The target is a tail assembly chaperone from Actinomycetes.

Target sequence: MSDNRFRVHVGGDLSGNVVVGANNTVTNAPVRLTAGEADDLAALFARLRAQLGAEDDAARAKVDDLEEAITDGEPDLATMESVRNWFGRRMPRLAASVSELILNPVVTKLVGAAGAGLAAEFTRRFGG

Starting binder sequence: SEADERLIARLRRLVESGNYRSLELINIERIARESGAEVGRRASAIVRRDRRRRRRRRQRRLREDD

The two are predicted to dock like this:
């Protein structure tokens, strides 16, 4: 019973159960990372943070915001774009690293799983 | 159930503290889901509510940051 509230069955379909595309009833559920995917993201963020020094508190806060935005059930593209732009202006030596992290396959999977509309907007904002 | 309640209490304390990384919450939520469907749903509800609040704060900062 309790498992049904979040859409599991999708009851026979239909389109696979998974009724998607323009009808994204199933894809509205929060995207879940596997343990391996979470580890992959954690490693990417650790590598980015390792390039920050003790005096880089503002950049560290932006990396924290980026991590939240990516892992926030439905990726928060506006925050991701703001962080990318901040690094482009204020710490250009890391701009490529931030862009590569955003375009990482795990992030792309999270965006795609969130729905076709978000995926189209992601492509428009970040390329690809 | 007693272990489930401890897990939920731990999650609530972490969220209330505000001192955690987003990936840490994801790991705890995953552990809760592996423990059982009901406790997983409770953990997910806590995490989702916290994420909505953090998202709103980020969006306000976004409009104010230069």
């Amino acid at each position: 019973m309790s498992d049904n509230r979040f859409r599991v069955h999708v009851g026979g379909d239909l389109s696979g159960n998974v009724v998607v595309g323009a009808n994204n009833t199933v894809t509205n559920a929060p995207v879940r990372l596997t343990a391996g995917e979470a580890d992959d993201l954690a490693a990417l963020f650790a590598r980015l943070r390792a390039q920050l020094g003790a005096e880089d508190d503002a950049a560290r806060a932006k990396v924290d915001d980026l991590e939240e935005a990516i892992t926030d059930g439905e990726p928060d593209l506006a925050t991701m774009e703001s962080v990318r732009n901040w690094f482009g202006r204020r710490m250009p030596r890391l701009a490529a690293s931030v862009s590569e992290l955003i375009l990482n396959p795990v992030v792309t999977k999270l965006v795609g799983a969130a729905g076709a509309g978000l995926a189209a907007e992601f492509t428009r904002r970040f390329g690809g | 159930s007693e272990a489930d309640e401890r897990l939920i209490a731990r999650l609530r304390r972490l969220v209330e503290s505000g001192n955690y990384r987003s990936l840490e919450l994801i790991n705890i939520e995953r552990i809760a889901r592996e423990s059982g469907a009901e406790v997983g749903r409770r953990a997910s509800a806590i995490v989702r509510r916290d994420r909505r609040r953090r998202r709103r704060r980020r969006q306000r900062r976004l409009r104010e940051d230069d």

All structures and binding effects described here are computed predictions, and none is an experimental measurement.

Incorporating R30->K/L62->A into the starting binder is predicted to reduce affinity. In the starting design, R30 in helix 2 rests against target A35, and L62 in helix 3 covers target A78 and S82. The variant has no reliable bound pose. Lysine keeps the charge of arginine but loses its flat guanidinium group, while alanine removes most of the leucine's nonpolar surface. Either loss could matter, and the starting design remains the current lead.

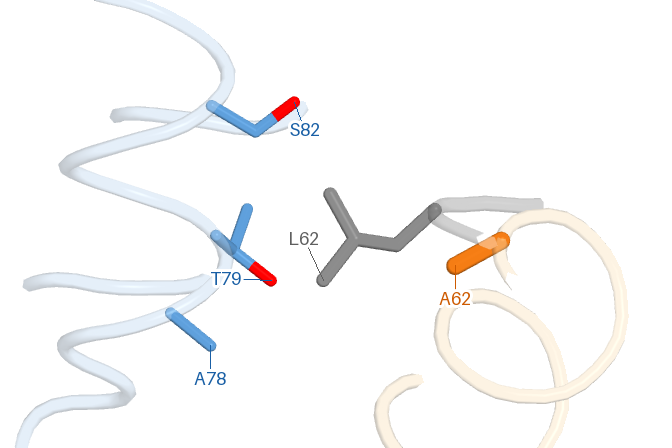
The L62->A swap, overlaid on the earlier pose near target A78, T79 and S82, with the old side chain gray, the new one orange and target residues blue. Throughout, dashed lines are the polar contacts of just the one model drawn; a bond that most other predictions lack is treated as absent in the text.

The predicted effect of R58->M is that binding gets much weaker. Binder R58, in helix 3, forms salt bridges with target E68, D72 and D76 and lies against D65, E68 and T79. Methionine is also long and flexible, but it has no charge to offer this acidic cluster. That probably explains why the variant cannot be placed on the target with confidence.

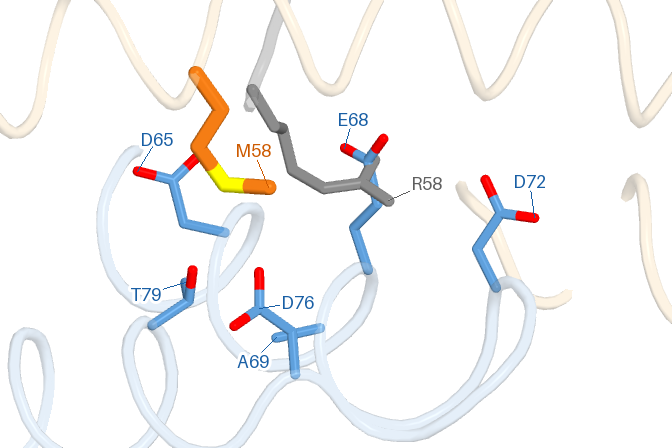
The R58->M swap among target D65, E68, A69, D72, D76 and T79.

The L23->K variant is predicted to be a worse binder than the current lead. L23, in helix 2, nestles against target L41, A42, E67 and T71, and its backbone hydrogen-bonds to E67. Lysine makes no lasting contact, plausibly because a charge is costly to bury on this partly nonpolar patch. The binder shifts, gaining salt bridges from its R51 and R54 to target D72, but its R21 leaves target R49 and its S22 loses a backbone hydrogen bond to target E67.

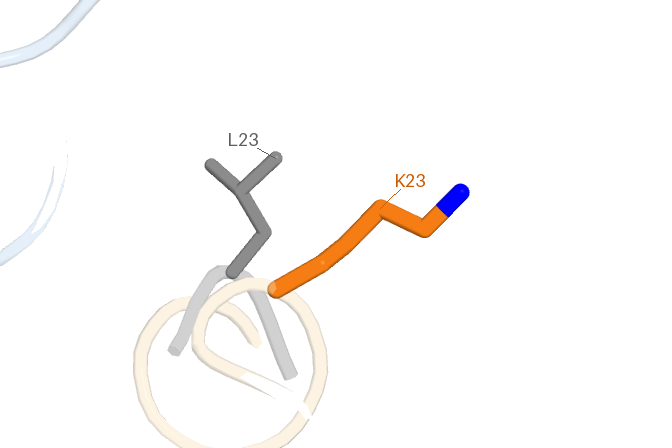
The L23->K swap, with the old binder overlaid on the new pose and no target residue near enough to draw.

When it comes to R21->N, modelled binding gets worse. R21 sits in the binder loop before helix 2 and lies against target R49. Separating two positive charges might seem helpful, but the shorter asparagine only grazes target E67, and binder L23 loses its backbone hydrogen bond to that residue. The packing of a long side chain seems to be worth more here than relief from repulsion.

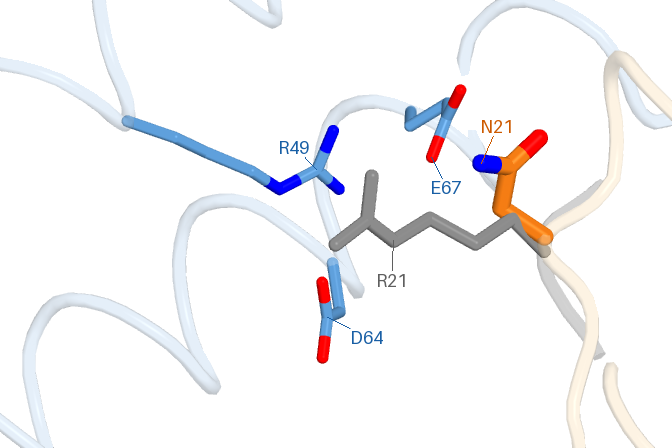
The R21->N swap near target R49, D64 and E67.

Incorporating R61->W is expected to lower affinity. Binder R61, toward the end of helix 3, makes a salt bridge with target D65. Tryptophan replaces a flexible cation with a bulky neutral ring, and no dependable pose emerges. This part of the target appears to favor a complementary charge over added nonpolar surface.

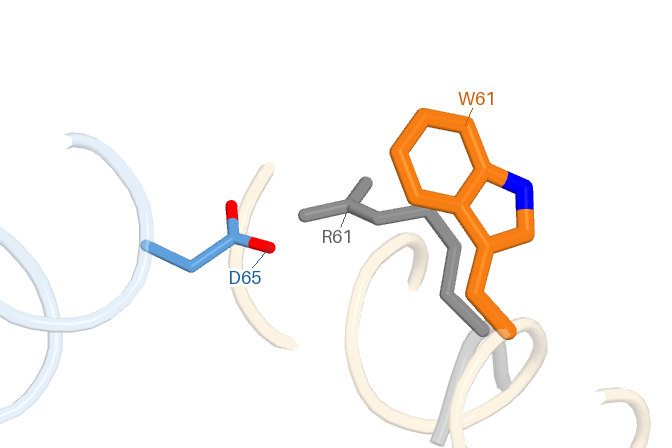
The R61->W swap beside target D65.

The expected effect of R30->K/L62->V is much weaker binding. The swaps again alter the binder residues that touch target A35 and target A78 and S82, and again the bound arrangement is uncertain. Valine is shorter than leucine, and its branching near the backbone suits a helix poorly. That may be why this pair fares worse than the alanine pair, but since both contain K30, neither shows what a single swap costs.

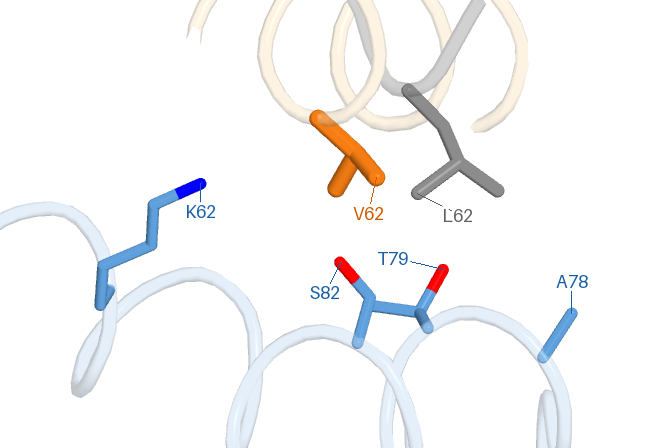
The L62->V swap near target K62, A78, T79 and S82.

The S22->A variant is computed to bind better than the current lead. At the start of helix 2, S22 packs against target E67 and E68, bonds to E67 through its backbone and makes another hydrogen bond to target T71. Alanine gives up the T71 bond and keeps the rest. The contacts alone do not explain the gain, although alanine favors helices and has no hydroxyl to strip of water. This variant becomes the current lead.

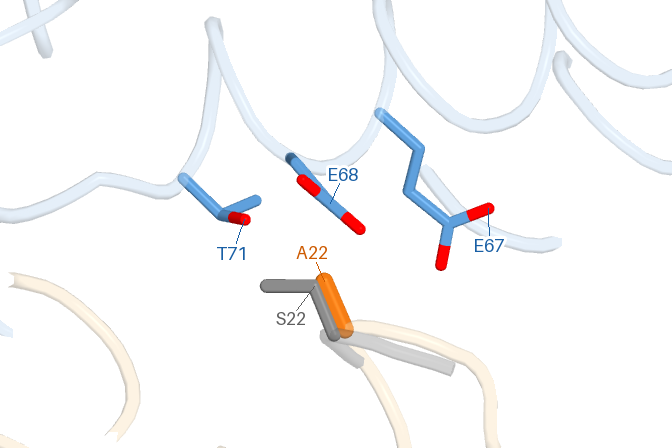
The S22->A swap beside target E67, E68 and T71.

With R33->D, predicted binding gets far worse. Binder R33, in helix 2, lies against target R32, so reversing its charge looks attractive on paper. Yet the variant has no trustworthy pose. Arginines can stack despite their like charges, and aspartate may be too short to replace that contact. It is also a poorer helix former.

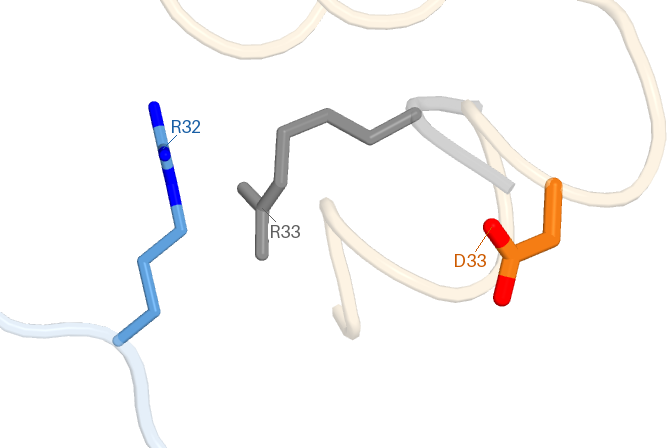
The R33->D swap, overlaid on the earlier pose next to target R32.

Incorporating R21->K/R33->Y is predicted to reduce affinity sharply. The two original arginines lie against target R49 and R32, respectively. The variant docks differently, with K21 forming a salt bridge to target E67 and Y33 finding no stable partner. A new salt bridge need not improve a design when the original arrangement is lost, although this variant alone cannot show which swap is responsible.

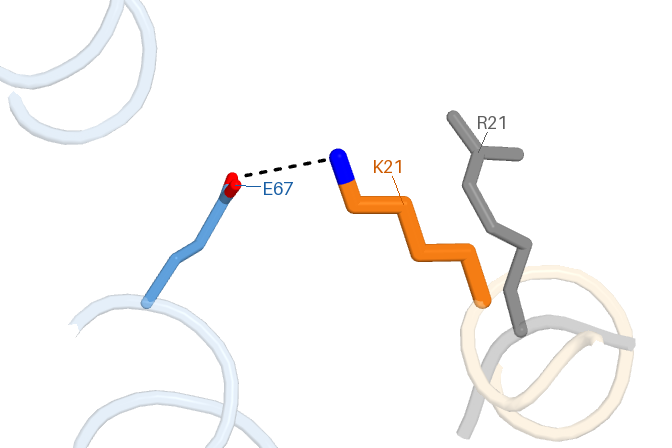
The R21->K swap near target E67, with the old binder overlaid on the new pose.

The predicted effect of R21->K/N27->Q is stronger binding. Here K21 stays against target R49, as the arginine did. In helix 2, N27 only brushes target A38, whereas glutamine, one methylene longer, reaches a hydrogen bond with target D39. Binder R58 and L62 also gain packing against target T79. The new hydrogen bond is a plausible contributor, but the credit belongs to the pair, and both swaps join A22 in the current lead. Because K21 is accommodated here, Y33 becomes the likelier cause of the previous variant's decline.

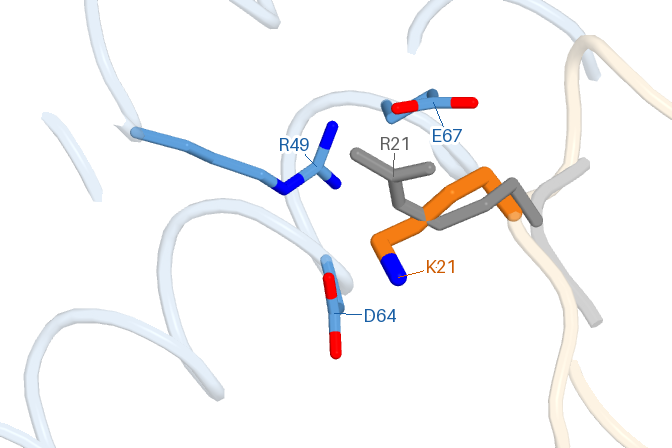
The R21->K swap near target R49, D64 and E67.

The L23->I/R52->Q variant is expected to bind less well than the current lead. Isoleucine keeps leucine's contacts with target L41, A42 and E67 but trades T71 for F45, and binder A22 loses its backbone hydrogen bond to target E67. In helix 3, R52 only skims target N28, and glutamine holds no contact. The altered branching at position 23 may seat helix 2 less well, though the lost charge at 52 could also contribute.

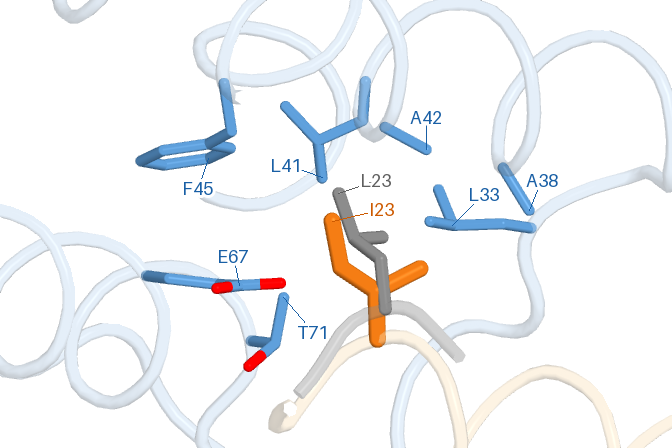
The L23->I swap among target L33, A38, L41, A42, F45, E67 and T71.

When it comes to I26->V, modelled binding gets better. In the current lead, I26 of helix 2 makes only glancing contact with target L33 and T71. Valine is smaller by one carbon, yet it packs against T71. Trimming the side chain may let the helix settle more snugly, so a larger nonpolar residue is not always the better fit. V26 is carried into the current lead.

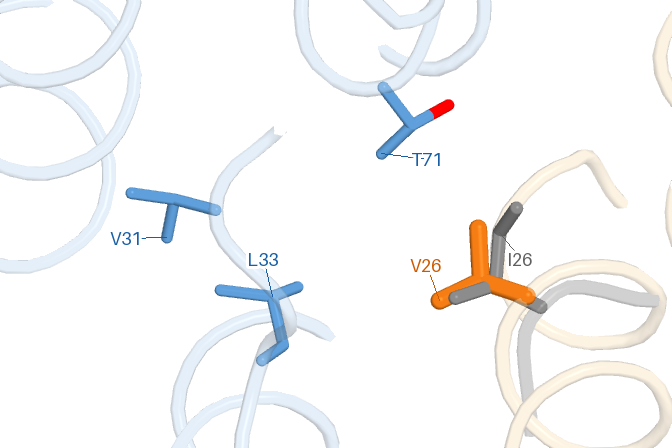
The I26->V swap near target V31, L33 and T71.

Incorporating R33->Y/R54->L is predicted to cut affinity substantially. Y33 lies against target P30 instead of R32, while binder E29 picks up target V31 and binder R30 picks up V31 and T34. In helix 3, R54 packs against target E68 and forms a salt bridge with it, but leucine hardly reaches that residue. The added packing apparently cannot make up for the lost arginine contacts, and the two swaps' shares cannot be separated.

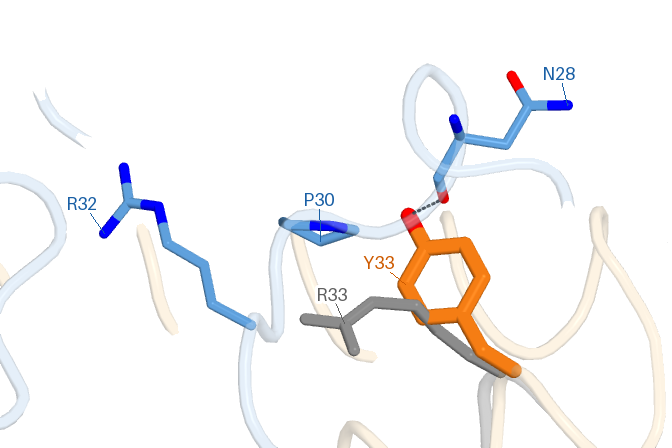
The R33->Y swap near target N28, P30 and R32.

The predicted effect of R55->A is weaker binding. Binder R55, in helix 3, forms a salt bridge with target D72, and alanine keeps no hold on the target. The pose shifts and binder R54 pairs with D72 instead, but V26 comes off target T71 and Q59 loses its hydrogen bond to target D76. R55 thus seems to help position the binder as well as supply a charge.

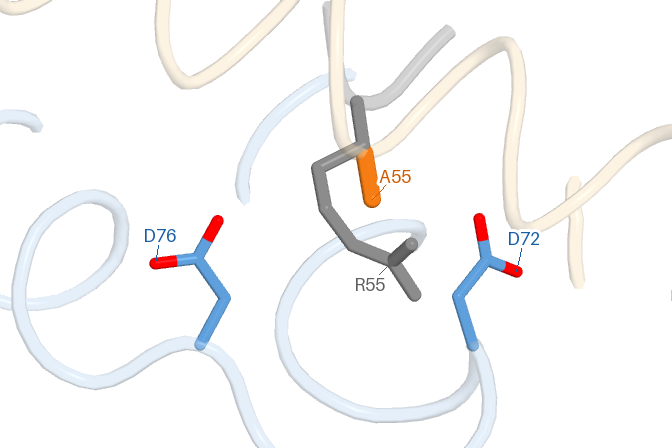
The R55->A swap near target D72 and D76.

The K21->N variant is computed to be a worse binder than the current lead. In that lead, loop residue K21 lies against target R49 and also forms a salt bridge with target D64. Asparagine makes only faint contact with R49, D64 and E67. The result echoes R21->N and suggests that this position needs length and positive charge, even with a target arginine nearby.

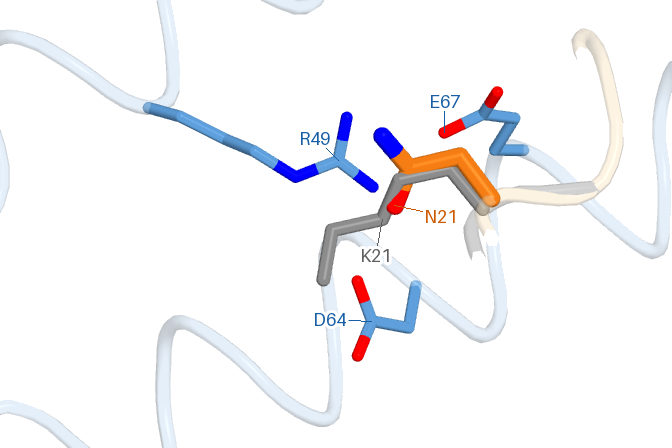
The K21->N swap near target R49, D64 and E67.

With R58->Y, predicted binding gets much worse. In the current lead, R58 still pairs with target E68, D72 and D76 and packs against E68 and T79. Tyrosine offers a ring and a hydroxyl but no positive charge, and the variant has no credible pose. As with methionine, a large neutral side chain appears unable to stand in for arginine among these carboxylates.

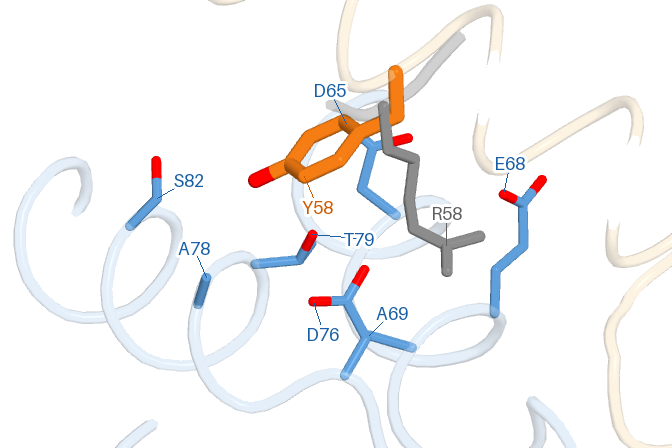
The R58->Y swap, overlaid on the earlier pose among target D65, E68, A69, D76, A78, T79 and S82.

The best design overall carries R21->K/S22->A/I26->V/N27->Q. It is predicted to bind far better than the starting design, and its interface is modelled with confidence.

Final binder sequence: SEADERLIARLRRLVESGNYKALELVQIERIARESGAEVGRRASAIVRRDRRRRRRRRQRRLREDD

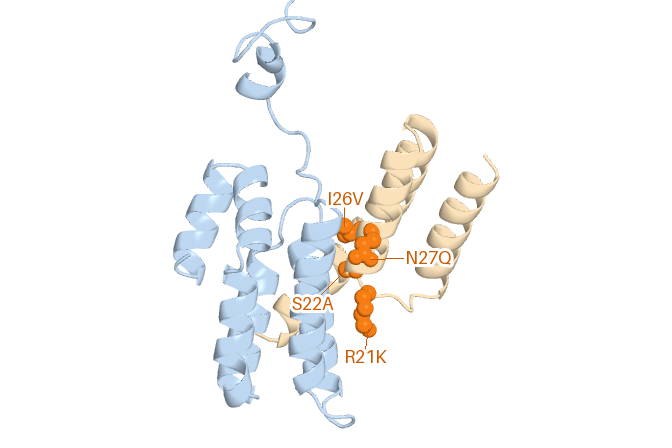
The whole final complex, with the target pale blue, the binder pale orange and the side chains that differ from the start shown as orange spheres.

The predictions favor a binder that meets this target's acidic surface with arginines from helix 3. The most sensitive appears to be R58, which bridges target E68, D72 and D76. Around it, binder R54 pairs with target E68, R55 with D72 and R61 with D65, while R51 and Q59 hydrogen-bond to the T71 backbone and to D76. Binder L62 adds nonpolar contact with target A78, though it was only varied together with R30.

Along helix 2, the predictions favor nonpolar side chains of the right size: alanine at 22 against target E67 and E68, leucine at 23 against L41, A42, E67 and T71, and valine at 26 against T71. The backbone of binder residues 22 and 23 should stay bonded to target E67. The favored design also has glutamine at 27 to reach target D39, arginines at 30 and 33 against target A35 and R32, and a long cation at 21 that spans target R49 and D64.

The swaps that the predictions disfavor neutralize the interface arginines of helix 3, put a charge at 23 or shorten 21 to asparagine. Every variant that replaces binder R33 also fares much worse, so like charges lying close together are not in themselves a reason to change a residue.